# A minibinder on the surface of ClpS

The binder covers a helical face of ClpS, the bacterial ATP-dependent Clp protease adapter protein, along with neighbouring loops. This surface mixes hydrophobic side chains with polar and charged ones. The binder has 63 residues, arranged as two helices joined by a loop.

Target sequence: MHDYKSEVDTRLVLPKMSKVVMLNDDYTTQDFVVSVLKDVFDKNTSEATNIMLEIHNNGRGICGIYTYDIAQTKANIAIQKSRQAGFPLRIIVEEE

Starting binder: SERERRIKRRIRELKREWARLMARMRAIGARGMGSGNMDEWHKILRVLEKVSAETFRLFAMLA

A model of the two together, with the target as the first chain:
Amino acid sequence: MHDYKSEVDTRLVLPKMSKVVMLNDDYTTQDFVVSVLKDVFDKNTSEATNIMLEIHNNGRGICGIYTYDIAQTKANIAIQKSRQAGFPLRIIVEEE
Amino acid sequence: SERERRIKRRIRELKREWARLMARMRAIGARGMGSGNMDEWHKILRVLEKVSAETFRLFAMLA
């Protein structure tokens, strides 16, 4: 396959935007969810609490919208923190 | 125009900085996040966020 990006190179710097989605489970505590939303996703307590309740009530909630690379990195560290704390928290990255 | 050339040059500089920072971030992840690398990860992340914001701003100026 040939690279045909010469005209588009100045515009291809813009990365795709993605959303990070946290999924509900029966084991991860609400306090831990709030702590991750604050530490990794830069939410204040009110925002983190609202997202945590959305996850609990609807099965999922959006942690934030970022460039794909940043979204993936934030999801990975949140998963790592979850496993270190003993929780099976699931976090996925979806194209917006 | 000279303005457009300056803006495109700056975007290319930011693109190179982005690539260097992402490579460092991936190297930290490969070493494992439980060994005290979180502070460095957060510092790189903050710079990446600033690079991204400036890149978006500059692309808007070319529109």

All structures and binding outcomes here are computed predictions, not measurements. Each candidate makes substitutions in the working design, meaning the best binder so far.

## The central helix and N-terminal stretch of ClpS

Problem 1. If the binder carries Trp41→Met, does predicted binding get stronger?

Solution. No, it is predicted to weaken. Trp41, in the binder's second helix, lies against target Thr73, Lys74 and Ile77. With methionine, the binder cannot be placed reliably, perhaps because a thin, flexible chain covers less surface than the broad ring.

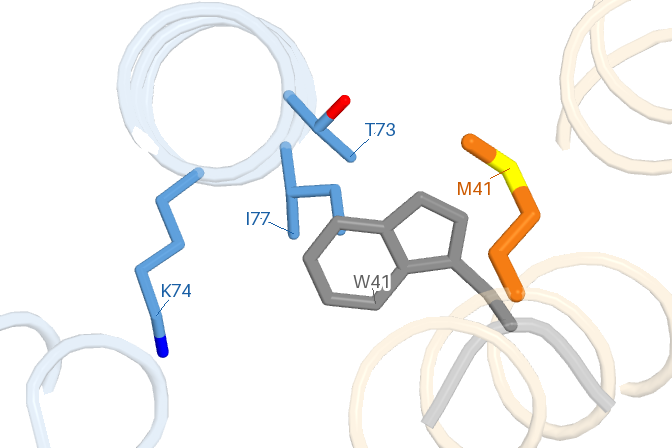
Trp41→Met beside target Thr73, Lys74 and Ile77, with the old side chain gray, the new one orange and target residues blue. These views use one predicted model apiece and draw its polar contacts as dashes; the text goes by what most predictions agree on, which may be fewer bonds.

Problem 2. What verdict would you give Ile11→Thr?

Solution. Very unfavourable; modelled binding falls sharply. Ile11, in the binder's first helix, has no consistent contact with ClpS, and the candidate's placement is uncertain, so contacts do not explain the loss.

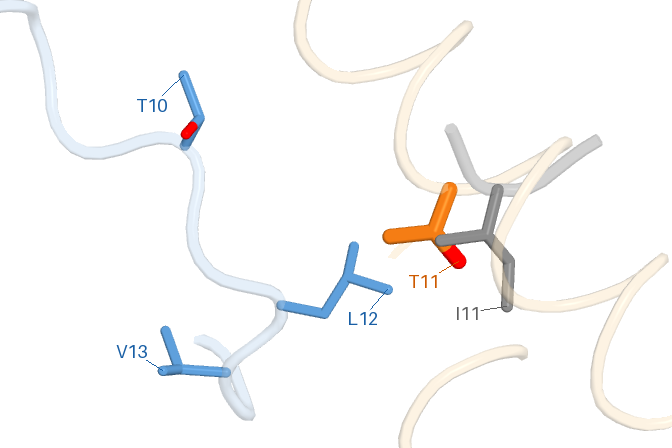
Ile11→Thr with target Thr10, Leu12 and Val13.

Problem 3. What does Leu48→Ala do to affinity?

Solution. It raises predicted affinity greatly, and this candidate becomes the working design. Both side chains, on the second helix, only graze target Ile70. The gains appear elsewhere: binder Lys15 meets target Arg11, binder Met38 meets target Lys81, and binder Trp41 hydrogen-bonds to target Thr73. The smaller residue may let the binder settle better.

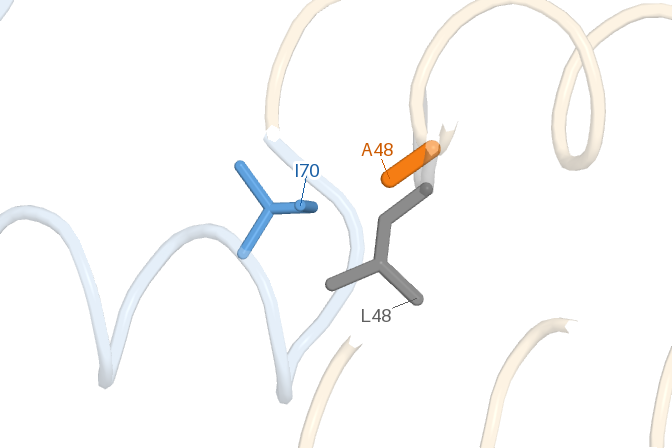
Leu48→Ala near target Ile70.

Problem 4. Tighter or looser binding after Arg12→His?

Solution. Much looser, by prediction. Arg12, on the binder's first helix, brushes target Thr10 and Leu12, whereas histidine keeps no lasting contact. Binder Met38 also leaves target Lys81, and binder Phe56 leaves target Leu14, suggesting a shift across the interface.

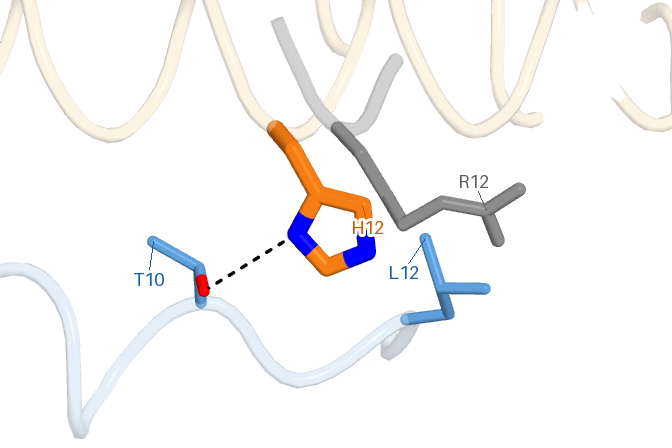
Arg12→His with target Thr10 and Leu12.

Problem 5. Would a binder carrying Lys8→Glu hold ClpS more strongly?

Solution. No, computed binding stays about the same, and Lys8 is retained. On the first helix, lysine rests against target Leu12, while glutamate forms a salt bridge with target Arg11. Binder Lys15 loses its own contact with that arginine, so the changes may cancel.

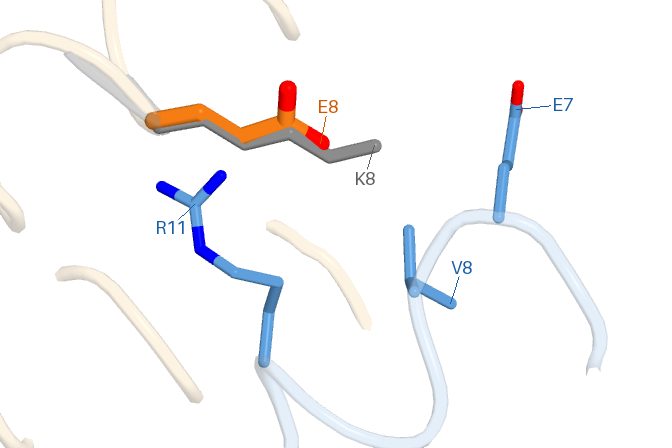
Lys8→Glu with target Glu7, Val8 and Arg11, the old binder overlaid on the new pose.

## The central helix and the flanking loops

Problem 6. How would you judge Met22→Arg?

Solution. Unfavourable; predicted binding goes down. Met22, in the binder's first helix, lies across target Asp69 and Ile70. Arginine finds no stable partner despite the nearby acid. Binder Gly29 and Met33 gain backbone hydrogen bonds to target Gln84, but binder Lys8, Met38 and Trp41 each lose a contact. Hydrophobic packing seems to suit this position better than charge.

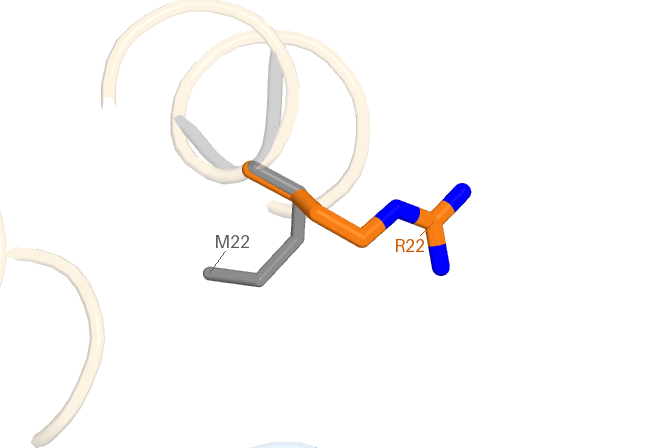
Met22→Arg, the old binder overlaid on the new pose, with no target residue near enough to draw.

Problem 7. How does affinity respond to Trp41→Gln?

Solution. Modelled affinity drops steeply. The binder's tryptophan hydrogen-bonds to target Thr73 and covers it along with Lys74 and Ile77. Glutamine yields no dependable bound structure. It can form hydrogen bonds too, so the missing nonpolar bulk is the likelier problem.

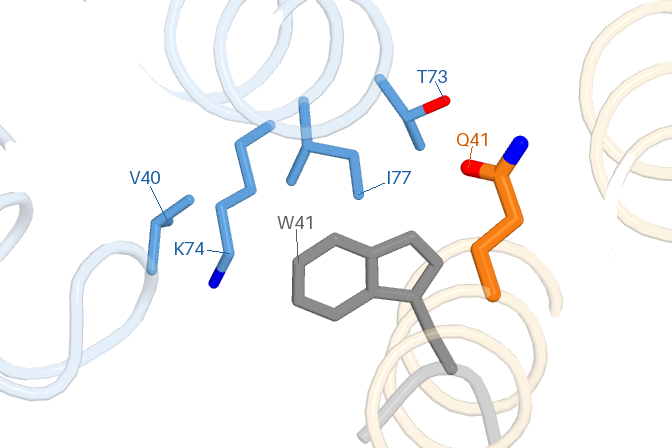
Trp41→Gln among target Val40, Thr73, Lys74 and Ile77.

Problem 8. Does Phe59→Leu tighten or loosen binding?

Solution. It loosens predicted binding greatly. Phe59, near the end of the binder's second helix, sits against target loop residues Leu12, Val13 and Leu14. With leucine, the binder's position is uncertain. Hydrophobicity alone appears insufficient, and the ring's reach may matter.

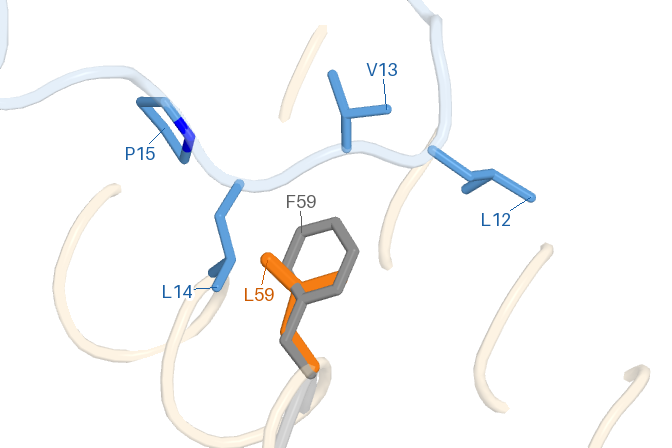
Phe59→Leu overlaid on the earlier pose, beside target Leu12, Val13, Leu14 and Pro15.

Problem 9. If the binder carries Trp18→Lys, does binding strengthen?

Solution. Yes, it is predicted to be far stronger, and Lys18 joins Ala48 in the working design. On the first helix, tryptophan hydrogen-bonds to target Asp69 and leans on Ile70 beside it. Lysine still touches that isoleucine, forms a salt bridge with the aspartate and hydrogen-bonds to target Thr67. This charge match plausibly outweighs two losses: binder Lys15 leaves target Arg11, and binder Leu45 leaves target Ile70.

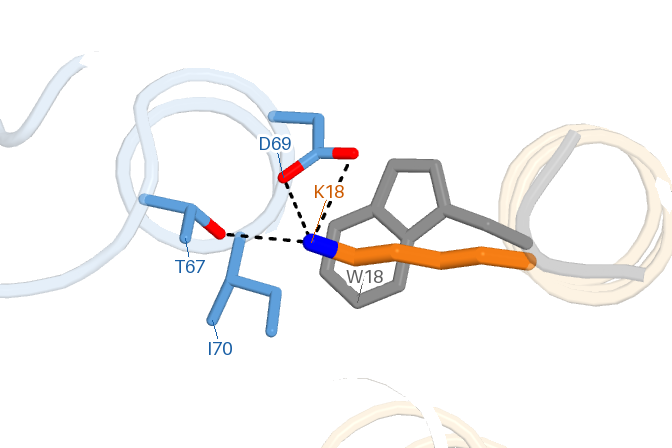
Trp18→Lys with target Thr67, Asp69 and Ile70.

## Along the binder's two helices

Problem 10. What is your verdict on Gly29→Asp + Trp41→Phe + Leu45→Lys?

Solution. Strongly unfavourable; computed binding plunges. In the working design, Gly29 makes a backbone hydrogen bond to target Gln80, while binder Trp41 and Leu45 both touch target Lys74. The candidate has no trustworthy pose. A new lysine might repel that target lysine, but no single substitution can be blamed.

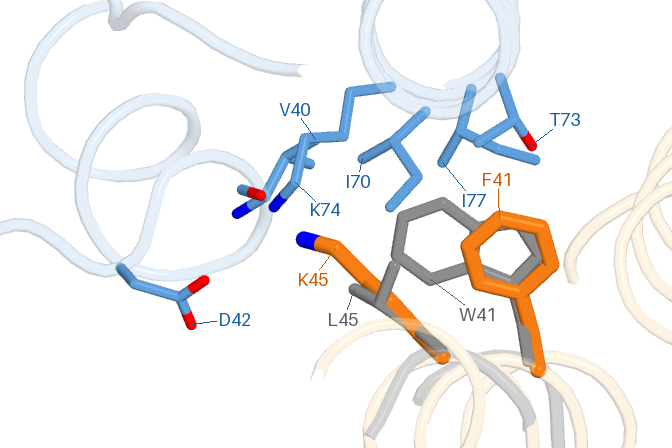
Trp41→Phe + Leu45→Lys overlaid on the earlier pose, with target Ile70, Thr73, Lys74 and Ile77.

Problem 11. What does Lys8→Val + Met22→Asn + Glu49→Phe do to affinity?

Solution. It greatly reduces expected affinity. Beforehand, binder Lys8 touches target Leu12, binder Met22 spans target Asp69, Ile70 and Thr73, and binder Glu49 sits near the like charge of target Asp42. The new arrangement is unresolved. Losing methionine's packing would fit the Met22→Arg result, although the three effects cannot be separated.

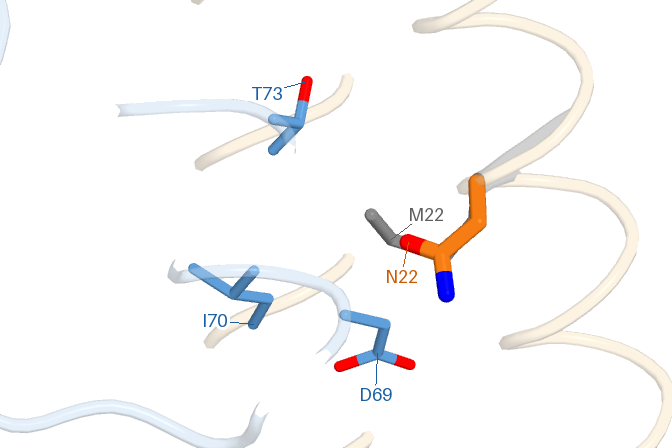
Met22→Asn overlaid on the earlier pose, with target Asp69, Ile70 and Thr73.

Problem 12. Tighter or looser after Ser52→Asp?

Solution. Neither, really; predicted binding is level, so serine stays. On the second helix, serine scarcely reaches target Thr67, whereas aspartate rests against it and forms a hydrogen bond. Binder Thr55 also meets target Pro15. These gains may be offset as binder Met33 and Met38 lose packing against target Gln80 and Lys81, and binder Trp41 loses its hydrogen bond.

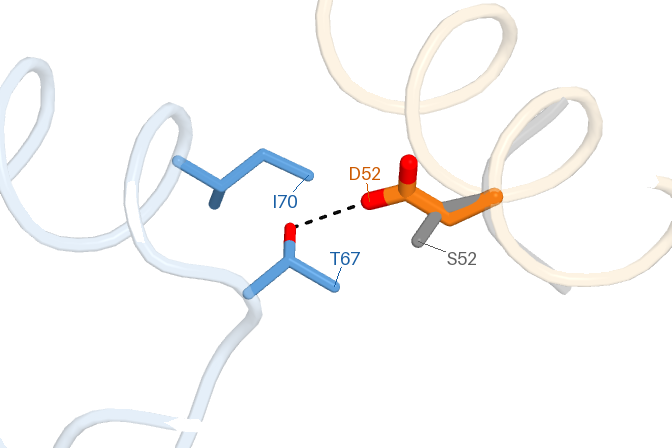
Ser52→Asp near target Thr67 and Ile70.

Problem 13. With Lys18 and Ala48 in the binder, would Trp41→Met strengthen binding?

Solution. No, modelled binding weakens here too. Methionine maintains none of the ring's contacts with target Thr73, Lys74 and Ile77. Binder Met22 also loses target Thr73, and binder Gly29 loses its bond to target Gln80. New packing between binder Glu49 and target Ile70 apparently falls short of compensating.

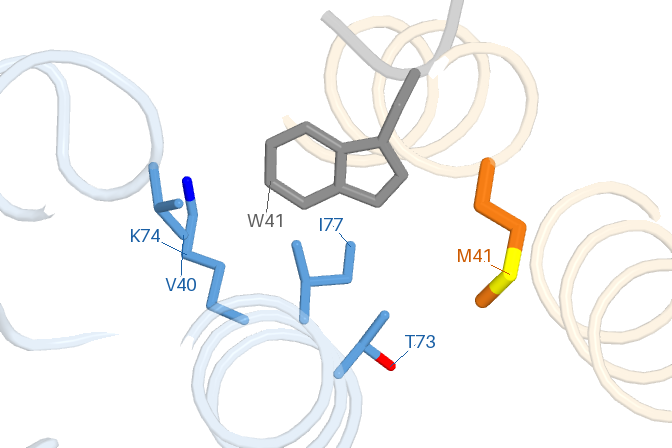
Trp41→Met with target Val40, Thr73, Lys74 and Ile77.

Problem 14. How would you rate Ile11→Arg + Arg12→Glu + Glu49→Lys?

Solution. Very unfavourable; predicted binding falls a long way. Binder Ile11 and Arg12 both touch target Leu12 in the working design. Lysine at binder position 49 could in principle pair with target Asp42, but there is no reliable structure to show it. Earlier single substitutions at binder positions 11 and 12 make those sites suspects, without settling the cause.

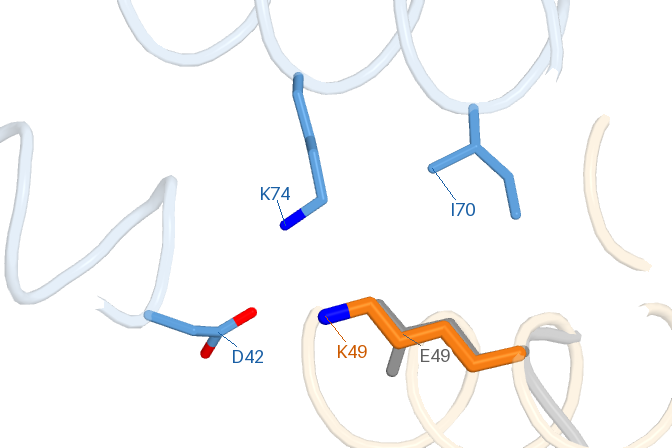
Glu49→Lys overlaid on the earlier pose, with target Asp42, Ile70 and Lys74.

Problem 15. What happens to affinity with Lys15→Phe + Trp41→Phe + Phe56→Leu?

Solution. Computed affinity declines. Binder position 15 trades a hydrogen bond to the backbone of target Val13 for packing against target Leu12. Binder Phe41 still touches target Thr73 and Ile77, but lacks tryptophan's hydrogen bond and its contact with target Lys74. Binder Leu56 keeps target Pro15 and Met17 while giving up Leu14 and Thr67. Binder Met22 and Met25 lose contacts too, so thinner packing overall is a plausible cause.

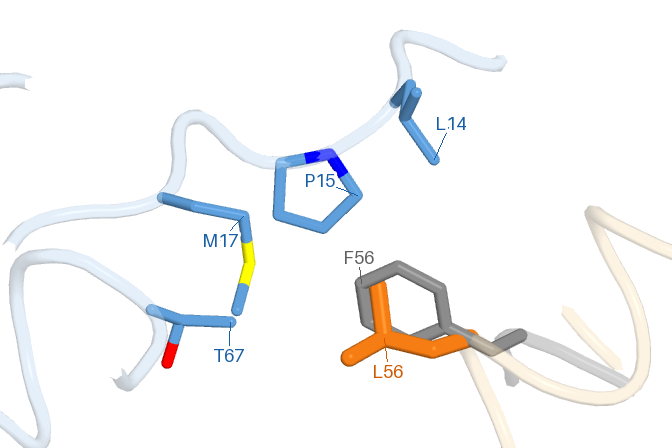
Phe56→Leu with target Leu14, Pro15, Met17 and Thr67.

Problem 16. Is binding tighter or looser after Trp41→Met + His42→Leu + Ser52→Asp?

Solution. Tighter, by prediction, and all three enter the working design. Binder Met41 touches only target Ile77. Binder position 42 exchanges histidine's hydrogen bonds to target Asp39 for leucine's packing against target Val40 and Ile77. Binder Asp52 hydrogen-bonds to target Thr67, though near the like charge of target Asp69. Elsewhere, binder Met38 and Leu45 gain contacts while Met22, Gly29 and Met33 lose some.

Since Met41 alone is unfavourable and Asp52 alone is neutral, Leu42 may supply hydrophobic coverage that the smaller Met41 lacks. It is never tested alone, however, so the gain belongs to the combination.

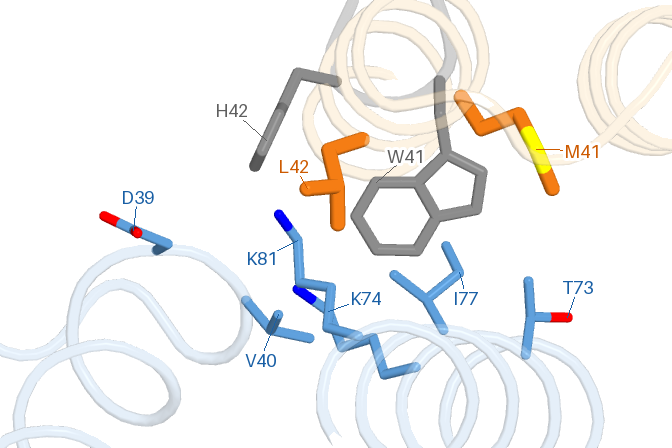
Trp41→Met + His42→Leu with target Asp39, Val40, Thr73, Lys74, Ile77 and Lys81.

## The whole interface

The best design carries Trp18→Lys + Trp41→Met + His42→Leu + Leu48→Ala + Ser52→Asp. It is predicted to bind far better than the starting binder, and its interface is modelled with confidence.

Final binder: SERERRIKRRIRELKREKARLMARMRAIGARGMGSGNMDEMLKILRVAEKVDAETFRLFAMLA

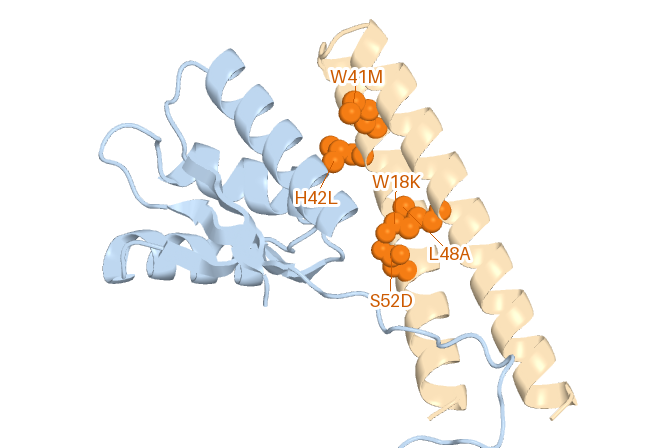
The final complex, with ClpS pale blue, the binder pale orange and side chains that differ from the start as orange spheres.

The predictions favour hydrophobic coverage of target Ile70, Thr73, Ile77 and Val40, supplied by binder Met22, Met25, Met38, Met41, Leu42 and Leu45. Beside this patch, they favour lysine at binder position 18, facing target Asp69 and Thr67, and a small alanine at binder position 48. The target loop from Leu12 to Met17 appears to suit aromatic rings, clearly at binder position 59 and more tentatively at 56.

They also favour keeping binder Ile11 and Arg12, modest as their contacts look. The changes to avoid in the binder are polar or charged replacements for Met22, leucine in place of Phe59, and shrinking Trp41 on its own: methionine is favoured there only in the company of Leu42 and Asp52.